# Minibinder substitutions at the arsenate reductase interface

The target is arsenate reductase (glutathione/glutaredoxin) from Pentapetalae.

Target sequence: MAARSITYITGSQLLSLKRLPNIAIVDVRDDERSYDGHIAGSLHFASDTFRDKIPSLIQAANGKDTLVFHCALSQVRGPKCARRLAEYLAESKDDAGIKNIMVLERGFNGWEASGRPVCRCTEVFCKGHTEQAQQ

Starting binder sequence: SKEEKFEKMMEKIKKSLKERGVEDLADKVKSILSKNVKYPNYKKAFKEINALLKKRIGKEAKDAVAYARELFIDFMNDN

Predicted starting complex, target first:
């Protein structure tokens, strides 16, 4: 099959999607995650090692059918990493149940500038801000 | 070539700086990035670039630095 299409979504759309249990958010920023905060629940897969870490990403996203990628602006690193995952899945016999690959337009910087929630925990795989994020 | 790709990257960065009224800082940004091609220190390099831009354009420096960082890391990942 051909590689999956990459669709772009807004911060408002992502905020709505985060309520669902089937969404993984993939932060491909590099060092920025250590000092800029992040979107709650996001998984850190830095762009410089992303290609080598795709098997680990698939394992971390087990049970998720929709992955939303972002970097700081989602202009270069985010879209490129999303495309690499799509290419990897097209070459794989096991797509791990991943149906949708998306990019958060305007990235983390747009999310933060719009006043949306930011988590500052130190987790590579953030579980969310509160006990309510246990879904 | 790698040199040609670096110059094309710098053309994009220079255009971004021009749009923000700080095209005169392009040579300093280029100097910082050139020093980081062989043995990169991304955190230090972009901290220096942020310091240059923040003095001139304040809060807008964050996105200008982010754009330059996205382009430079992409150049480095591919070369």
């Amino acid at each position: 099959m051909a590689a999956r299409s990459i669709t772009y979504i807004t911060g408002s759309q992502l905020l709505s999607l985060k309520r669902l249990p089937n969404i993984a958010i993939v932060d491909v920023r590099d060092d920025e995650r250590s000092y800029d905060g992040h979107i709650a629940g996001s998984l850190h897969f830095a762009s410089d090692t992303f290609r080598d870490k795709i098997p680990s990403l698939i394992q971390a996203a087990n049970g998720k059918d929709t992955l939303v990628f972002h970097c700081a602006l989602s202009q270069v690193r985010g879209p490129k990493c999303a495309r690499r995952l799509a290419e990897y899945l097209a070459e794989s016999k096991d797509d791990a149940g991943i149906k949708n690959i998306m990019v958060l337009e305007r990235g983390f910087n747009g999310w933060e500038a719009s006043g949306r929630p930011v988590c500052r925990c130190t987790e590579v795989f953030c579980k969310g801000h509160t006990e309510q994020a246990q879904q | 070539s790698k040199e040609e790709k670096f110059e094309k990257m710098m053309e994009k960065i220079k255009k971004s700086l021009k749009e923000r009224g700080v095209e005169d800082l392009a040579d300093k940004v280029k100097s910082i990035l050139s020093k980081n091609v062989k043995y990169p220190n991304y955190k230090k390099a972009f901290k220096e670039i942020n310091a240059l831009l923040k003095k001139r354009i304040g809060k807008e420096a964050k996105d200008a630095v982010a754009y330059a960082r996205e382009l430079f890391i992409d150049f480095m990942n591919d070369n």

All structures and binding outcomes described here are computed predictions, not measurements.

## Helix 4 against the target's loops and basic residues

Due to N77R, the predicted interaction is severely undermined relative to the starting design, which is the initial parent. The binder's Asn77, on helix 4, rests against the target's Asp48. Arginine might seem a good partner for that acid, but the mutant cannot be placed on the target with confidence. The longer side chain may fit poorly, or its charge may be unwelcome near the target's Lys80.

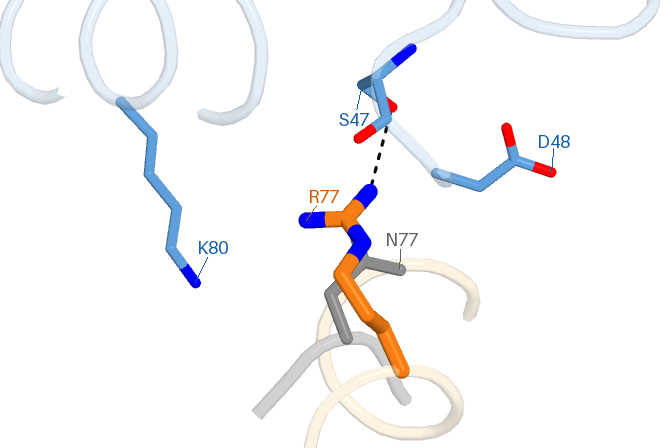
N77R near the target's Ser47, Asp48 and Lys80, with the old side chain in gray, the new one in orange and target residues in blue. In every panel, a dashed line is a polar contact in that particular model; only those that persist from model to model count as bonds in the text.

The binder with E70W is predicted to fall far short of the parent. Its original Glu70 lies against the target's Cys71 and Val76, forms a salt bridge with Arg77, and hydrogen bonds to the backbone of Leu73, Gln75, Val76 and Arg77. Tryptophan is bulky and has no carboxylate to accept these bonds, which probably explains why no reliable binding mode emerges.

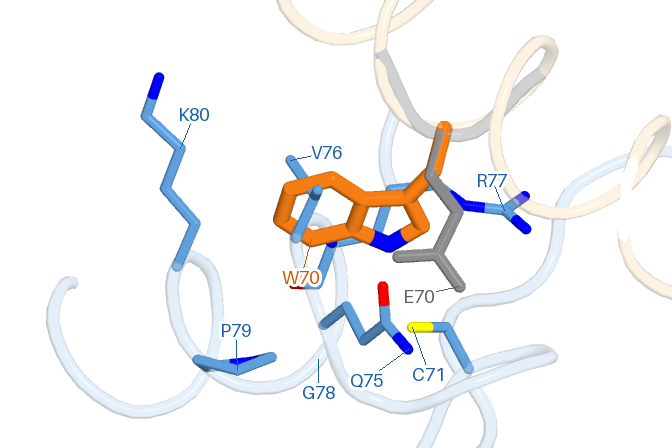
E70W laid onto the earlier design's pose, with target residues including Cys71, Gln75, Val76 and Arg77.

The next mutant carries D78E and outperforms the parent in predicted binding. The binder's Asp78 forms salt bridges with the target's Lys80 and Arg84, whereas Glu78 pairs only with Lys80 in this model. An extra methylene may let the acid meet the basic patch more comfortably, although the contacts alone do not explain the gain. This mutant becomes the parent.

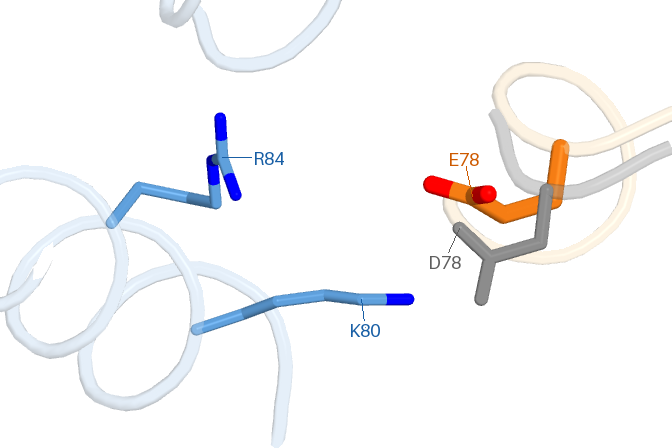
D78E beside the target's Lys80 and Arg84.

I73K is expected to weaken binding sharply. The binder's Ile73 sits against the target's Asp30 and Arg77, and with lysine there the complex becomes uncertain. A compact, uncharged side chain can lie across both an acid and a base. Lysine could pair with the aspartate, but it would also bring a positive charge close to the arginine.

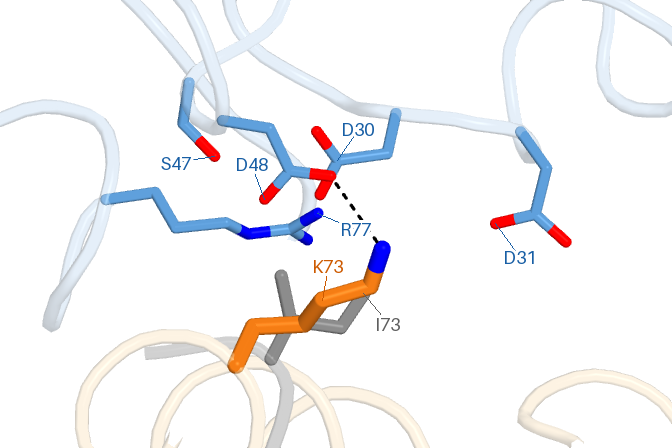
I73K among the target's Asp30, Asp31, Ser47, Asp48 and Arg77.

With E70L, the modelled interaction is badly undermined. In the current parent, Glu70 bonds to the backbone of the target's Ala72, Leu73, Ser74 and Val76 and keeps its salt bridge to Arg77. Leucine could offer some packing but none of the polar interactions. The mutant has no dependable placement, suggesting that hydrophobic contact alone does not satisfy this loop.

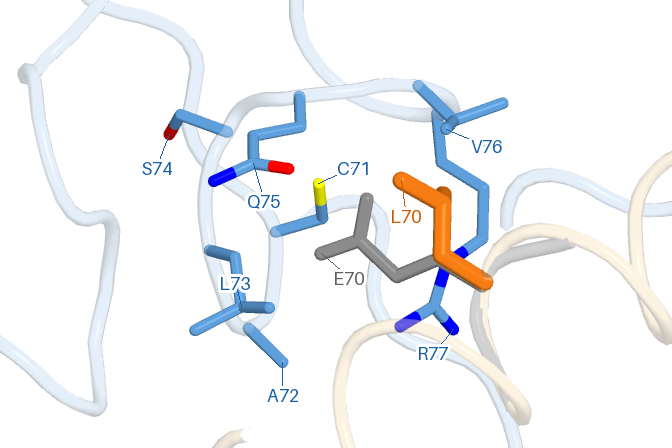
E70L superimposed on the earlier design's pose, beside target residues Cys71 through Arg77.

The binder with D63V underperforms the parent by a wide margin in the predictions, and its position on the target is unresolved. Its Asp63 hydrogen bonds to the target's Asn109 in the starting design but only grazes Asn109 and Leu73 in the parent. Such light contacts do not explain so large a loss. Valine's branched shape or the missing charge may contribute.

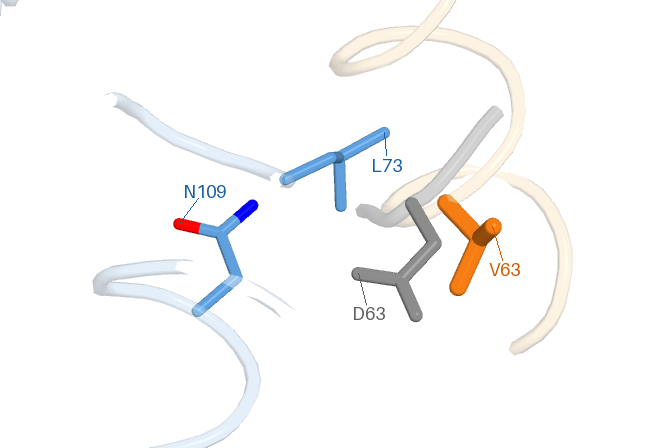
D63V next to the target's Leu73 and Asn109.

A mutant carrying E78W is computed to bind far less well than the parent. The substitution removes the acid that pairs with the target's Lys80, and no convincing complex forms in the model. Both aspartate and glutamate at binder position 78 support a defined interface, so negative charge appears more useful here than a large aromatic surface.

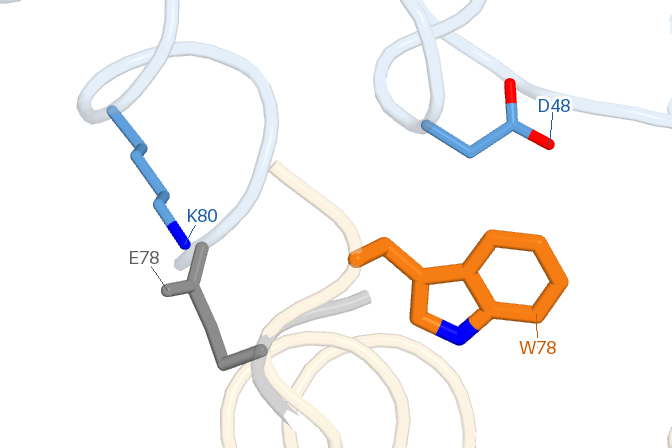
E78W near the target's Asp48 and Lys80.

I73G is expected to reduce binding greatly. Glycine removes the binder side chain that covers the target's Asp30 and Arg77, and its flexibility tends to destabilize helices. As with lysine, the model finds no trustworthy arrangement of the two proteins. Together, these mutants suggest that the position needs nonpolar bulk.

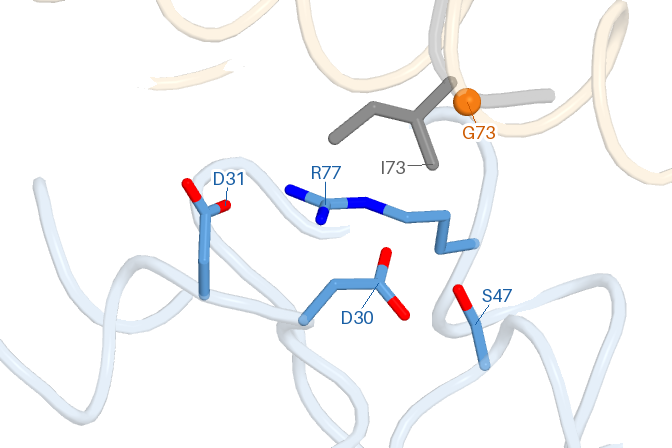
I73G with the target's Asp30, Asp31, Ser47 and Arg77.

Due to E70I, the predicted interaction is much weaker, with no well-defined binding mode. Like leucine, isoleucine at binder position 70 can neither accept hydrogen bonds from the target's loop backbone nor balance the charge of its Arg77. The similar outcome of two differently branched side chains points to the lost polar chemistry as the likely cause.

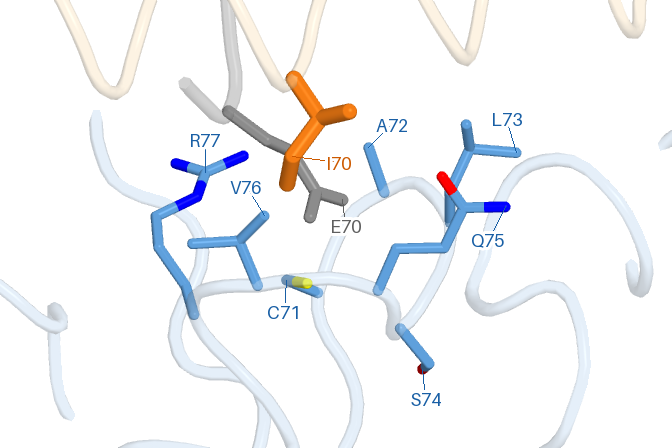
E70I against the target segment from Cys71 to Arg77.

## Helix 4 and the target's acidic residues

The binder with R69Y is predicted to underperform the parent. Tyr69 leans on the target's Glu32, as Arg69 does, but contacts shift elsewhere. The binder's Asp63 and Leu71 settle against the target's Leu73 and Val76, respectively. Meanwhile, binder Lys43 leaves target Tyr35, and binder Ile73 leaves target Asp30 and Arg77. Accommodating the large ring may cost more useful packing than it adds.

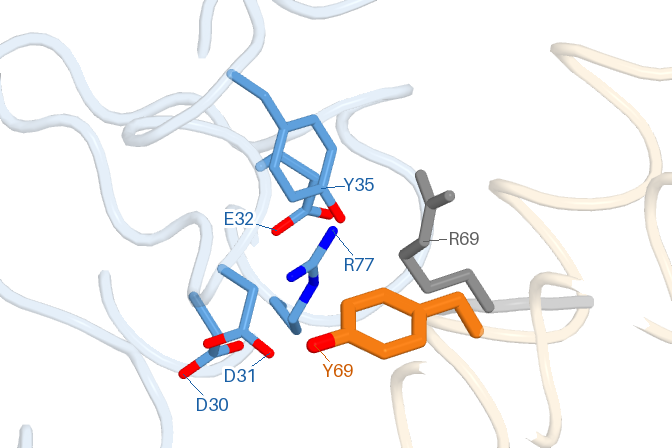
R69Y near the target's Asp30, Asp31, Glu32, Tyr35 and Arg77.

Carrying E60K, the binder surpasses the parent in computed binding. Neither Glu60 nor Lys60, on helix 4, makes a persistent contact with the target, so no direct interaction accounts for the gain. The charge reversal might act through longer-range electrostatics or through the binder's own fold. E60K joins D78E in the parent.

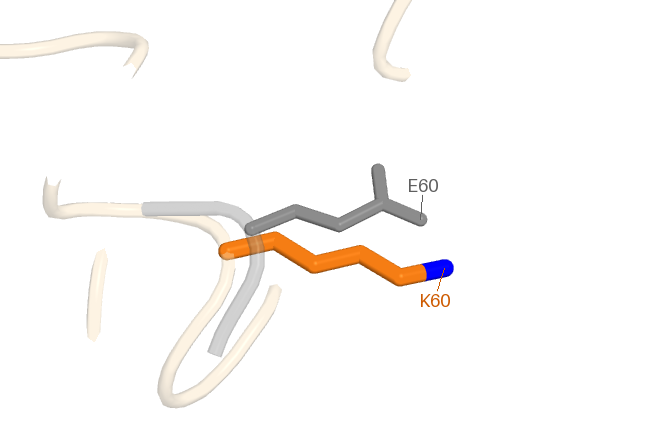
E60K on the binder, with no target residue close enough to be drawn.

K62D is expected to weaken binding. The binder's Lys62 forms a salt bridge with the target's Glu112, while Asp62 finds no lasting partner. A second salt bridge, present in the parent between binder Arg69 and target Glu32, also disappears. Replacing an attractive charge pair with two acids is a plausible cause of the decline.

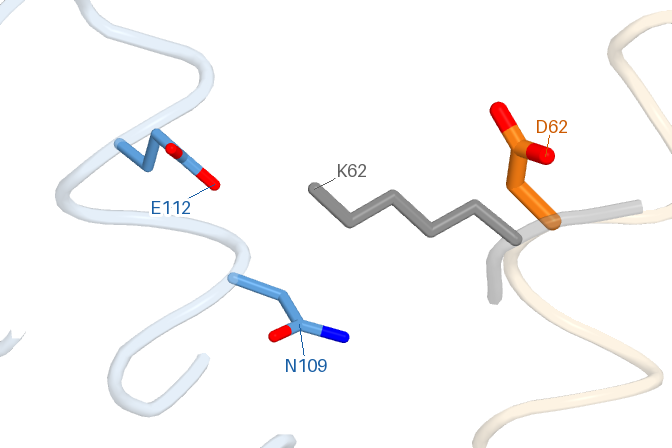
K62D beside the target's Asn109 and Glu112.

## The surfaces around the target's Val76, Asp31 and Ser47

With D74L, the modelled interaction is strongly undermined. The binder's Asp74 lies against the target's Val76 and Lys80 and forms a salt bridge with the lysine. Leucine could suit the valine but cannot pair with a charge. The mutant does not dock reliably, which suggests that the salt bridge is an important part of this contact.

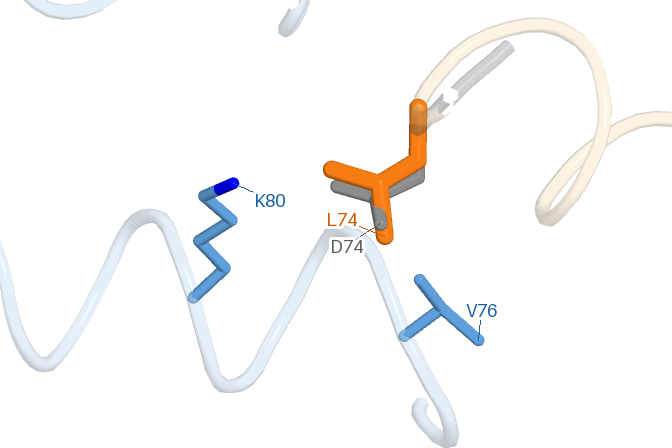
D74L alongside the target's Val76 and Lys80.

The binder with E70D trails the parent by a long way in predicted binding. Asp70 keeps the salt bridge to the target's Arg77 and the packing against Val76 and Arg77. However, it loses contact with Cys71 and Leu73, and the backbone hydrogen bonds to Ala72, Leu73 and Val76 are gone. Binder Lys43 also parts from target Tyr35, and binder Asn77 from target Ser47. Charge alone seems insufficient, as the shorter acid apparently cannot reach into the loop.

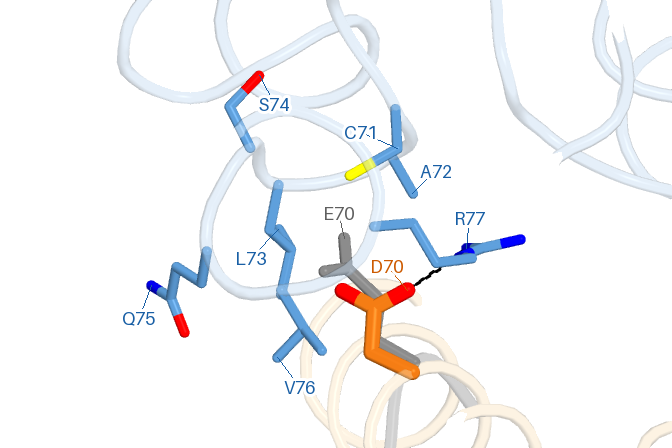
E70D with the target's Cys71 to Val76 loop and Arg77.

The mutant carrying R69H is predicted to outbind the parent. The binder's Arg69 touches the target's Glu32 and forms a salt bridge with it. His69 keeps the packing and exchanges the salt bridge for a hydrogen bond to the target's Asp31, while Tyr42 on binder helix 3 gains a contact with that same aspartate. A compact polar ring may fit here better than either arginine or tyrosine. The parent is now E60K+R69H+D78E.

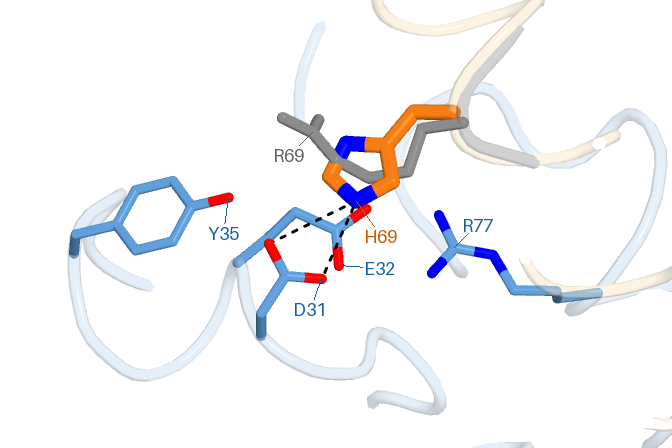
R69H among the target's Asp31, Glu32, Tyr35 and Arg77.

Y42M is expected to impair binding severely. The binder's Tyr42 rests on the target's Asp31, whereas Met42 has no consistent target contact. Binder Lys43 loses its packing with target Tyr35, and binder Asn77 its hydrogen bond to target Ser47, although binder Asp63 gains one to target Asn109. The rigid aromatic ring may help seat helix 3 in a way that flexible methionine cannot.

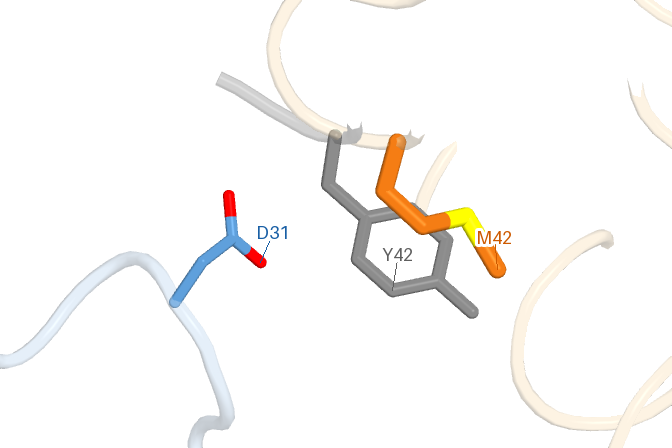
Y42M next to the target's Asp31.

Due to E70Q, the computed interaction is greatly diminished, and the binder's placement becomes unreliable. Glutamine has the reach of the binder's Glu70, but it is neutral and replaces one accepting oxygen with a donor group. Taken with the aspartate mutant, this implies that the target's loop and Arg77 call for both the length and the charge of glutamate.

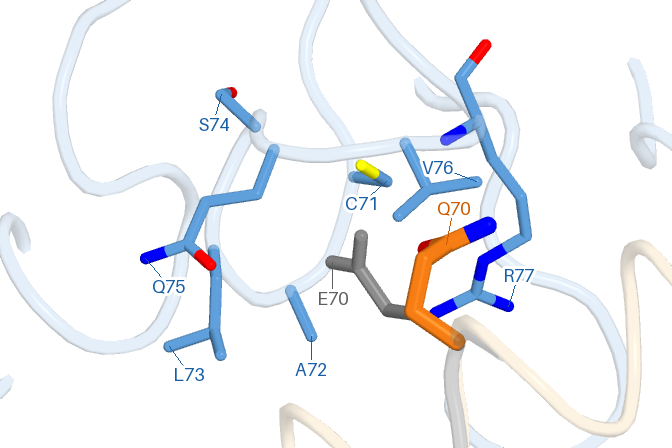
E70Q overlaid on the earlier design's pose, with target residues Cys71 through Arg77.

The binder with L71Y is predicted to fare much worse than the parent. Its Leu71 only brushes the target's Val76, and Tyr71 makes fuller contact there. Binder His69 also gains a hydrogen bond to target Glu32, but binder Ile73 comes away from target Asp30. These changes do not readily explain the size of the loss, though the larger ring may nudge helix 4 out of position.

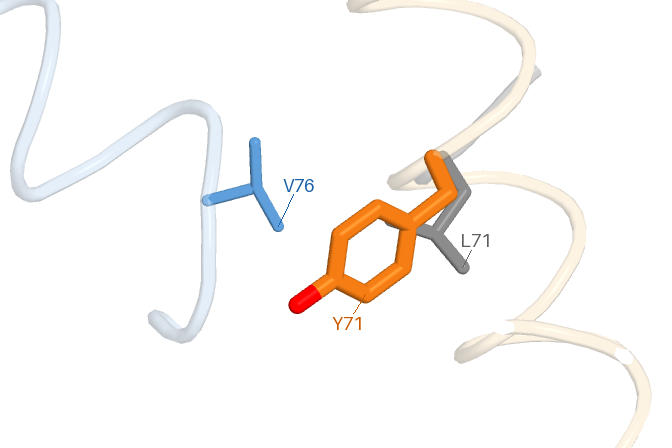
L71Y beside the target's Val76.

Carrying N77L, the binder falls far below the parent in modelled binding. The parent's Asn77 hydrogen bonds to the target's Ser47 and lies against Asp48. Leu77 preserves the Asp48 contact but cannot form the hydrogen bond, and a new bond from binder Asp63 to target Asn109 does not compensate. Considered with the arginine mutant, this suggests a preference for a small, neutral, polar side chain.

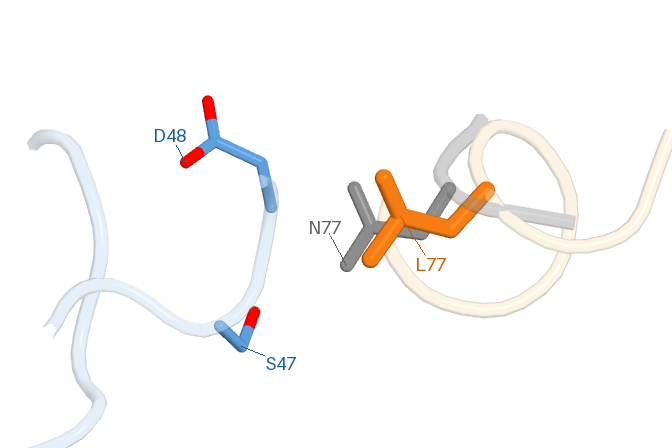
N77L near the target's Ser47 and Asp48.

## The interface as a whole

The best design is E60K+R69H+D78E. It is predicted to bind far better than the starting design, and its interface is modelled with confidence.

Final binder sequence: SKEEKFEKMMEKIKKSLKERGVEDLADKVKSILSKNVKYPNYKKAFKEINALLKKRIGKKAKDAVAYAHELFIDFMNEN

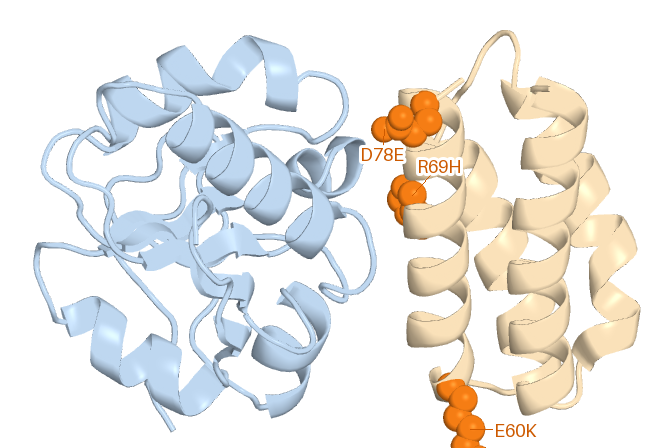
The whole final complex, with the target in pale blue, the binder in pale orange and side chains that differ from the start as orange spheres.

The predictions favor a binder whose helix 4 presents Glu70 to the target's Cys71 to Val76 loop, where it can bond to the backbone and pair with the adjacent Arg77. Shorter, neutral, aliphatic and aromatic replacements all do much worse. Further along the helix, acids are favored at binder positions 74 and 78, opposite the target's Lys80. Glutamate is preferred at 78, and in the final model it also reaches the target's Arg84.

Around these acids, the favored binder has nonpolar Ile73 over the target's Asp30 and Arg77, polar Asn77 at Ser47 and Asp48, and positive Lys62 opposite Glu112. Its compact His69 and aromatic Tyr42 both meet the target's Asp31. Binder Asp63 and Ala66 lie against target Leu73, and binder Lys43 against target Tyr35, though Ala66 and Lys43 are untested. Lysine is preferred to glutamate at binder position 60 despite having no steady target contact.

The predictions argue against hydrophobic replacements for the binder's interface acids or Asn77, arginine at 77, an acid at 62, lysine or glycine at 73, methionine at 42, and tyrosine at 69 or 71. On this largely polar surface, they favor matching charge, reach and hydrogen bonding over adding bulk.